The target is an acyl carrier protein from Parasphingorhabdus.

Target sequence: MMNDKFNEELADTMEIEVSQLTKDYELEESENWDSMTIVTTIALIDEHFGKSIDGEKLADCKTLGDIYGLIEAS

Starting nanobody, numbered sequentially along its chain: EVQLVESGGGLVQPGGSLRLSCAASGRTDSIAIMAWFRQAPGQEREFVAGIYLKYGLKLYADSVRGRFTNSRDNSKNTLYLQMNSLRAEDTAVYYCAAKTELTVRRPNHPSIYDYWGQGTLVTVSS

In silico complex, binder last:
Amino acid sequence: MMNDKFNEELADTMEIEVSQLTKDYELEESENWDSMTIVTTIALIDEHFGKSIDGEKLADCKTLGDIYGLIEAS
Amino acid sequence: EVQLVESGGGLVQPGGSLRLSCAASGRTDSIAIMAWFRQAPGQEREFVAGIYLKYGLKLYADSVRGRFTNSRDNSKNTLYLQMNSLRAEDTAVYYCAAKTELTVRRPNHPSIYDYWGQGTLVTVSS
Repeated sequence: MMNDKFNEELADTMEIEVSQLTKDYELEESENWDSMTIVTTIALIDEHFGKSIDGEKLADCKTLGDIYGLIEAS
Repeated sequence: EVQLVESGGGLVQPGGSLRLSCAASGRTDSIAIMAWFRQAPGQEREFVAGIYLKYGLKLYADSVRGRFTNSRDNSKNTLYLQMNSLRAEDTAVYYCAAKTELTVRRPNHPSIYDYWGQGTLVTVSS
């Protein structure tokens, strides 16, 4: 299930509008899906979902939906 | 409020090592992020390394990755920066910074940090 606060904070981290963050949003189309924002996203996932995510697996995600799939699999 | 005091700066030859310390006091239980920044003359403050304290997640600037390691002691009130393989371009005043609330924006930006130390000078010279 999508989490509105997590999406808002992720969009802020990536410097995009939260309205762009649909399940199908392509992460690599953002100029700001890089090593720094990936580590920040790990911290966000820990804060909002209590999950510890492997950074290499997170870096391999293509869409926001992939991120949520990874969170659910943890 | 939080107070930060850096120590451990000094003069070191290229290829050498130095260990910086940042002692935190005050309301340290509220700290979410601690980071090291550095500033060379005529330059903006540059992110060096950081740590999200709750889970021990570590961040490094590309220019120092593999050479610098941040860590904290068992009390979690002191942040260390172990600097190895030092180069002339590492010469700067090194600052410790802390953020009391987790932010989702660019932890490498100085503007997000609420508290700063006075800095400790590191000089790398032959």

All structures and binding outcomes described here come from computation, not from measurement.

## Tyrosine at 54

The starting nanobody has no reliable pose on the target, so its CDR2 residue K54 has no known partner. What does K54->Y do? The swap is computed to be unfavorable. The pose stays uncertain, leaving no contacts to explain why, and the start remains the working design.

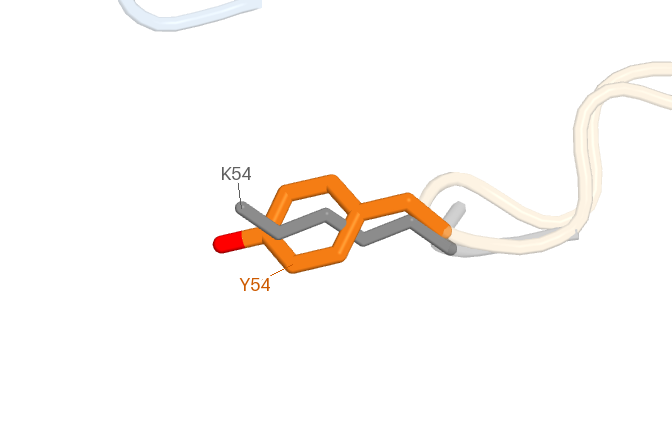
K54->Y with the old binder overlaid on the new pose, old side chain gray and new orange; target residues, blue in these close-ups, are too distant to appear. Here and below, any dashes link polar atoms that lie close in one sampled model; the text goes by what most predictions agree on, which may be fewer bonds.

## Two loops at once

How does L57->I/L59->V/R105->P fare, changing two CDR2 leucines and a CDR3 arginine, none with established contacts? Together they are computed to be unfavorable and are dropped. There is still no dependable pose, and no single swap can be blamed.

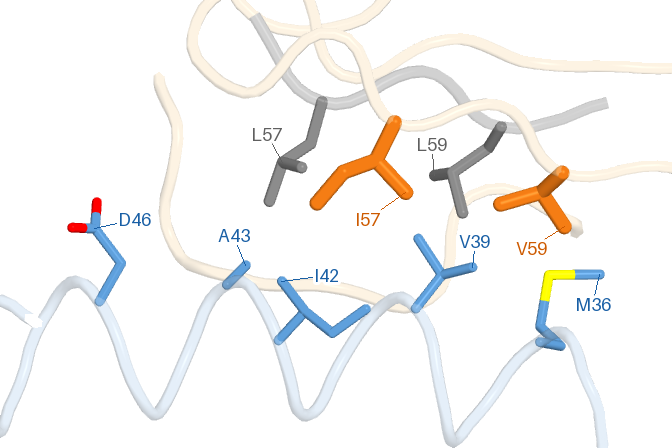
L57->I and L59->V with target M36, V39, I42, A43 and D46.

## Glutamine at 57

What if the still unplaced binder residue L57 turns polar, through L57->Q? This candidate is computed to be unfavorable, and its placement is too uncertain to suggest a cause.

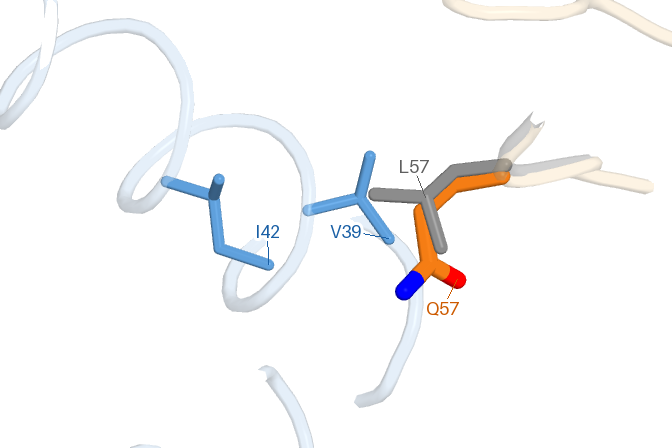
L57->Q, the old binder overlaid on the new pose, with target V39 and I42.

## Tryptophan at 55

Y55 in CDR2 likewise has no defined partner. What comes of enlarging its ring with Y55->W? The swap is computed to be favorable and enters the working design. A credible pose emerges, with W55 lying against target A43 and D46 and hydrogen bonding to D46. The indole probably suits this helix by offering both a broad face and an NH donor.

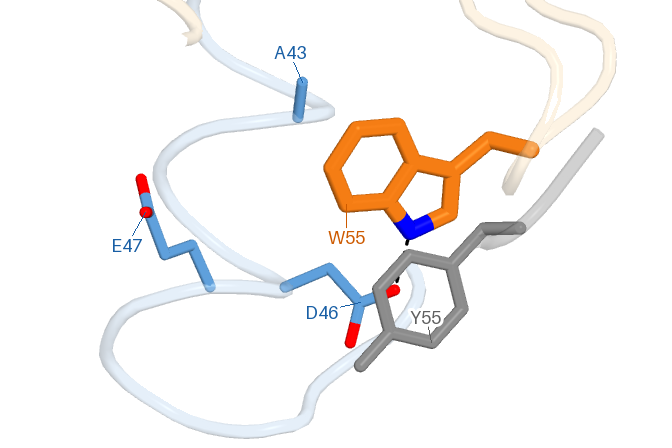
Y55->W with target A43, D46 and E47.

## Position 54 with W55 present

Binder K54 makes no lasting target contact in this pose. Does K54->Y behave differently now? It is computed to be neutral, so lysine stays. The tyrosine only grazes target D46, apparently too little to matter.

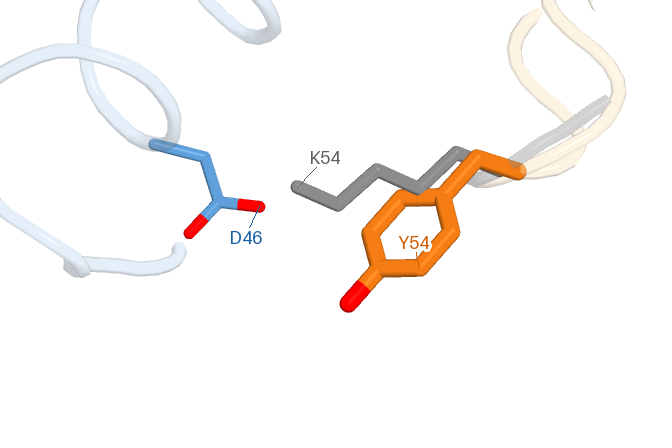
K54->Y with target D46.

## Leucine at 104

V104 in CDR3 rests against target T40, A43 and L44. Is there room for V104->L? The longer side chain is computed to be favorable and is kept. L104 contacts A43 and L44 but leaves T40. Elsewhere, binder K54 forms a salt bridge to target E47, and binder D62 no longer sits near the like-charged target D34. Leucine may fit the nonpolar patch better, though these electrostatic changes could also contribute.

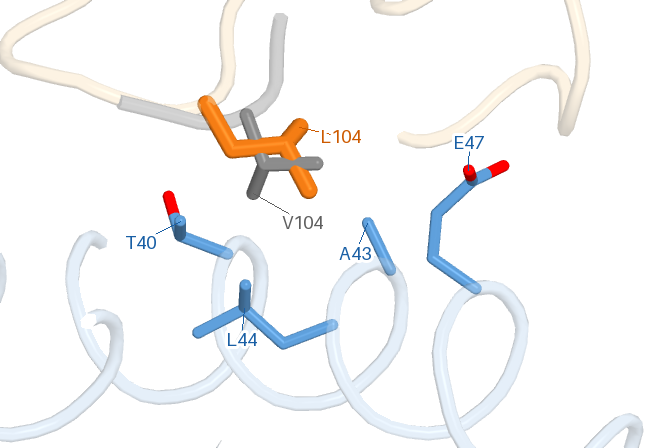
V104->L with target T40, A43, L44 and E47.

## A swap in each loop

Binder A32 has no stable contact, Y52 packs against and hydrogen bonds to target T40, and N108 touches target M36. What follows from A32->R/Y52->F/N108->D? The combination is computed to be favorable, and all three join the working design.

R32 takes over the salt bridge to target E47 from K54, F52 covers target V39, T40 and A43, and D108 stays on M36. Binder L104 also reaches E47, while R106 hydrogen bonds to the backbone of target T13. This candidate alone cannot apportion the credit.

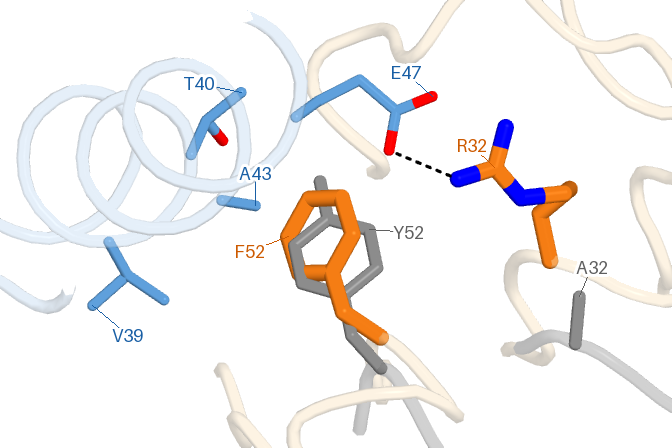
Y52->F and A32->R with target V39, T40, A43 and E47.

## Phenylalanine at 55

Binder W55 lies on target A43 and D46, donating a hydrogen bond to D46. Will the ring in W55->F serve? It is computed to be strongly unfavorable. F55 touches the same residues without the hydrogen bond, and binder R106 loses target T13. Since tyrosine, which has a donor, also trails tryptophan, the indole's size and donor geometry probably both count.

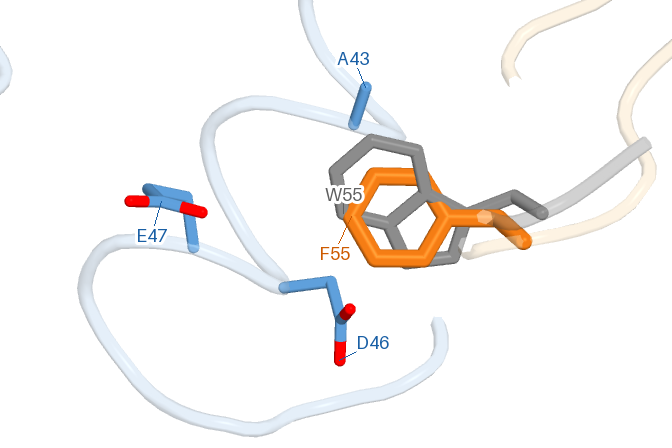
W55->F with target A43, D46 and E47.

## Glutamine at 32

R32 in CDR1 pairs with target E47. How much changes when R32->Q removes its charge? Very little: the swap is computed to be neutral, and R32 is retained. Q32 finds no steady partner, but binder K54 resumes the bridge to E47, suggesting that either cation can fill this role.

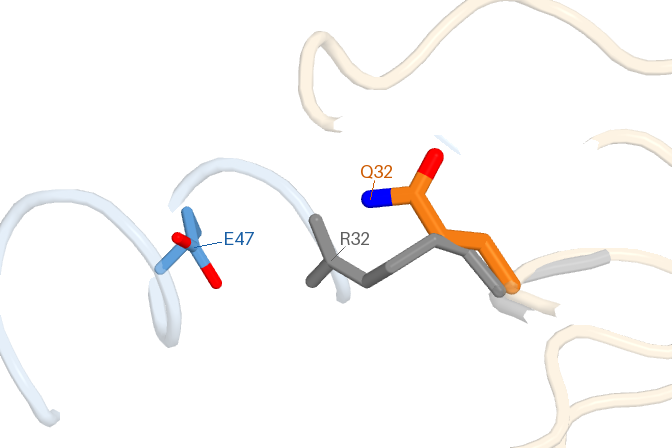
R32->Q with target E47.

## Asparagine at 108

Binder D108 touches target M36. Does undoing its earlier swap with D108->N matter? The reversal is computed to be unfavorable, which gives aspartate some credit of its own. N108 still touches M36, but binder R106 trades its hydrogen bond to the target T13 backbone for contacts with target D34 and T37. The negative charge may help arrange CDR3.

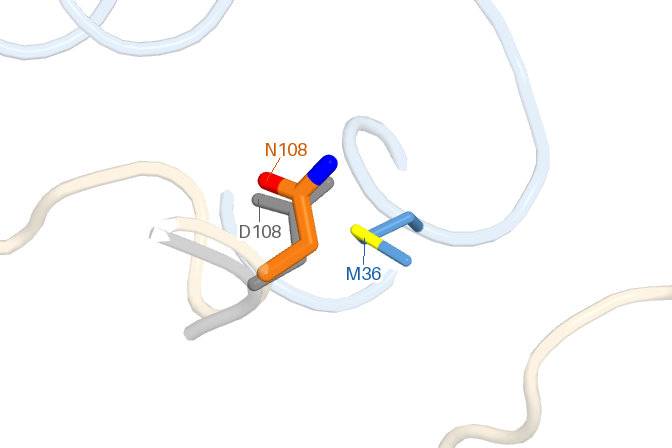
D108->N with target M36.

## Leucine at 52

Binder F52 spans target V39, T40 and A43. Can a nonaromatic side chain, from F52->L, do the same job? This swap is computed to be unfavorable and is set aside. L52 merely brushes all three, probably lacking the reach and flat face of the ring.

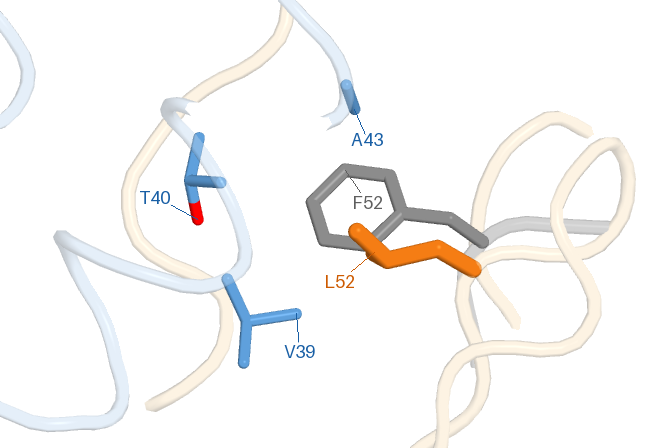
F52->L with target V39, T40 and A43.

## Threonine at 105

R105 in CDR3 packs against target D12 and forms a salt bridge with it. What is the effect of R105->T? Threonine is computed to be favorable and becomes part of the working design. T105 hydrogen bonds to D12, while binder K54 and W55 both gain contact with target E47 and F52 leaves target V39. A short polar side chain may satisfy D12 while letting the binder settle better, so an exposed salt bridge is not automatically the best option.

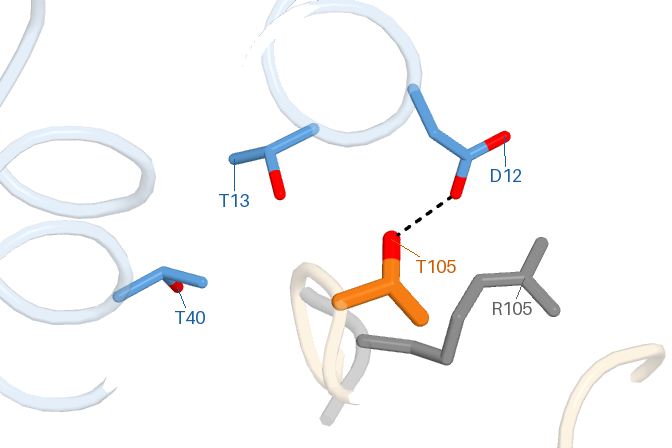
R105->T with target D12, T13 and T40.

## Isoleucine at 57

Binder L57 nestles against target V39, I42 and A43. How does its isomer compare, in L57->I alone? The change is computed to be unfavorable, so leucine remains. I57 only skims those residues, likely because branching nearer the backbone puts its bulk short of the patch.

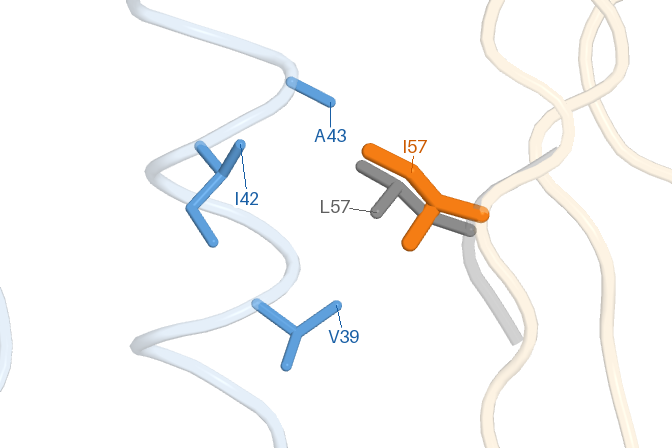
L57->I with target V39, I42 and A43.

## Histidine at 106

Binder R106 hydrogen bonds to the target T13 backbone, packs against T13 and M36, and forms a salt bridge with E15. What happens with R106->H? It is computed to be highly unfavorable. H106 hydrogen bonds to target D12 and touches T13 and E15, but the salt bridge and M36 contact vanish, and binder K54, W55 and L104 lose target E47. Arginine's length and charge appear to matter more than the replacement bonds.

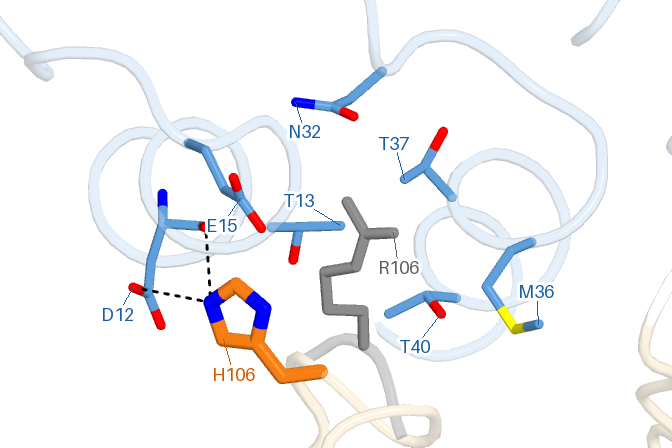
R106->H with target D12, T13, E15, N32, M36, T37 and T40.

## Tryptophan at 108

Binder D108 still contacts only target M36. What does a large ring bring, through D108->W? The candidate is computed to be unfavorable and is not adopted. W108 spreads over target T13, M36 and T37, yet binder K54 and W55 lose target E47 and L104 loses target L44. The bulk may shift the binder, on top of removing a useful charge.

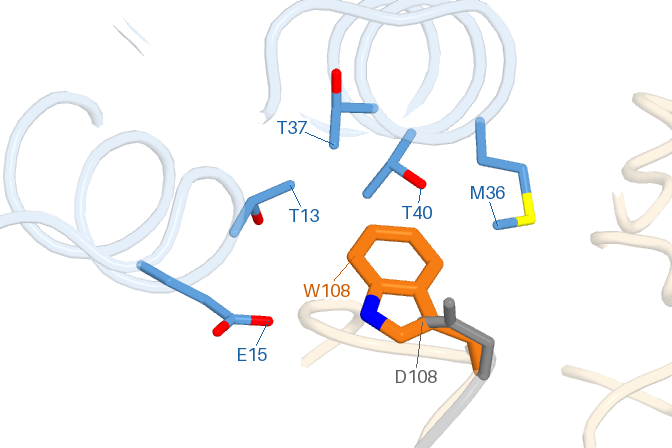
D108->W with target T13, E15, M36, T37 and T40.

## Tyrosine at 108

And what of D108->Y, which sets a hydroxyl-bearing ring where aspartate meets target M36? It is computed to be unfavorable by a wide margin. Y108 keeps M36 and hydrogen bonds to target E15 and the T13 backbone, but the same E47 and L44 contacts disappear. All three alternatives to aspartate lack its charge, a plausible shared cause, though the contacts do not explain why tyrosine fares worst.

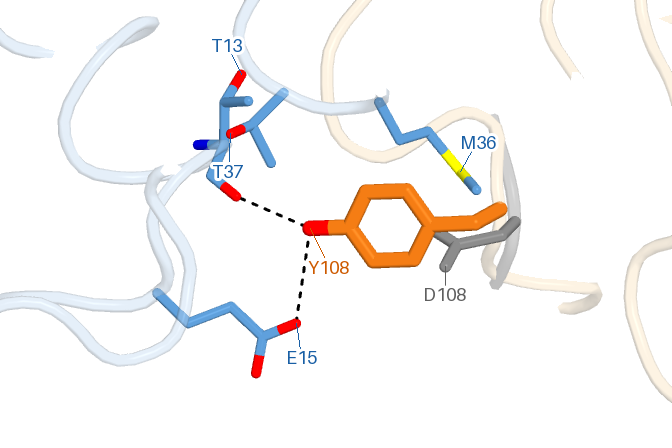
D108->Y with target T13, E15, M36 and T37.

## Isoleucine at 52

Binder F52 now rests on target T40 and A43. How does F52->I suit that surface? The swap is computed to be markedly unfavorable. I52 hardly reaches either residue, and binder R106 loses its salt bridge to target E15. As with leucine, an aliphatic side chain seems unable to fill the ring's space.

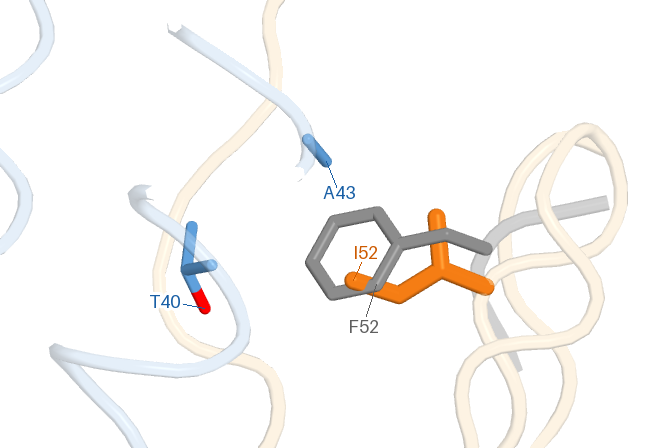
F52->I with target T40 and A43.

## What this target wants

The best design carries A32->R/Y52->F/Y55->W/V104->L/R105->T/N108->D. It has a confidently predicted interface and is computed to be far more favorable than the start.

Final sequence: EVQLVESGGGLVQPGGSLRLSCAASGRTDSIRIMAWFRQAPGQEREFVAGIFLKWGLKLYADSVRGRFTNSRDNSKNTLYLQMNSLRAEDTAVYYCAAKTELTLTRPDHPSIYDYWGQGTLVTVSS

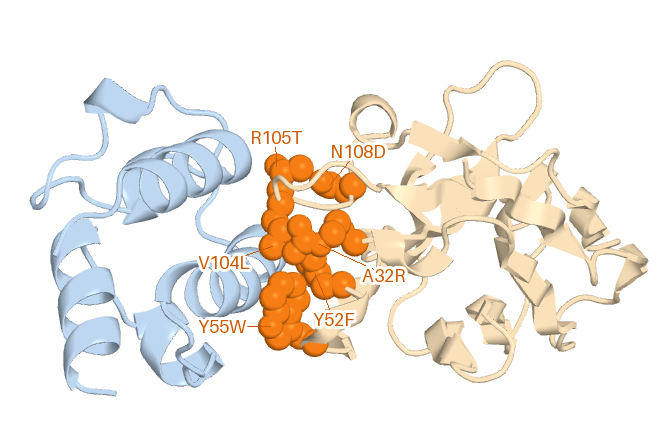
The final complex, target pale blue and binder pale orange, with side chains that differ from the start as orange spheres.

The predictions favor close nonpolar packing along the target's helical surface from M36 to L44. On the binder, that means phenylalanine at 52 over target T40 and A43, leucine at 57 on V39, I42 and A43, and leucine at 104 on A43 and L44. Binder F47, L59 and P107 help cover target M36.

Around this patch, the predictions favor specific partners for the target's acidic residues: binder W55 for D46, T105 for D12, and R106 for E15 and the T13 backbone. Target E47 takes a cation, with R32 seemingly dispensable when K54 is available. Aspartate is preferred at binder 108, perhaps for loop organization.

The swaps to avoid, by these predictions, are smaller rings at 55, leucine or isoleucine at 52, isoleucine or glutamine at 57, histidine at 106, and neutral or bulky residues at 108. Extra local contacts are a poor guide when they come at the expense of packing and charge pairs elsewhere.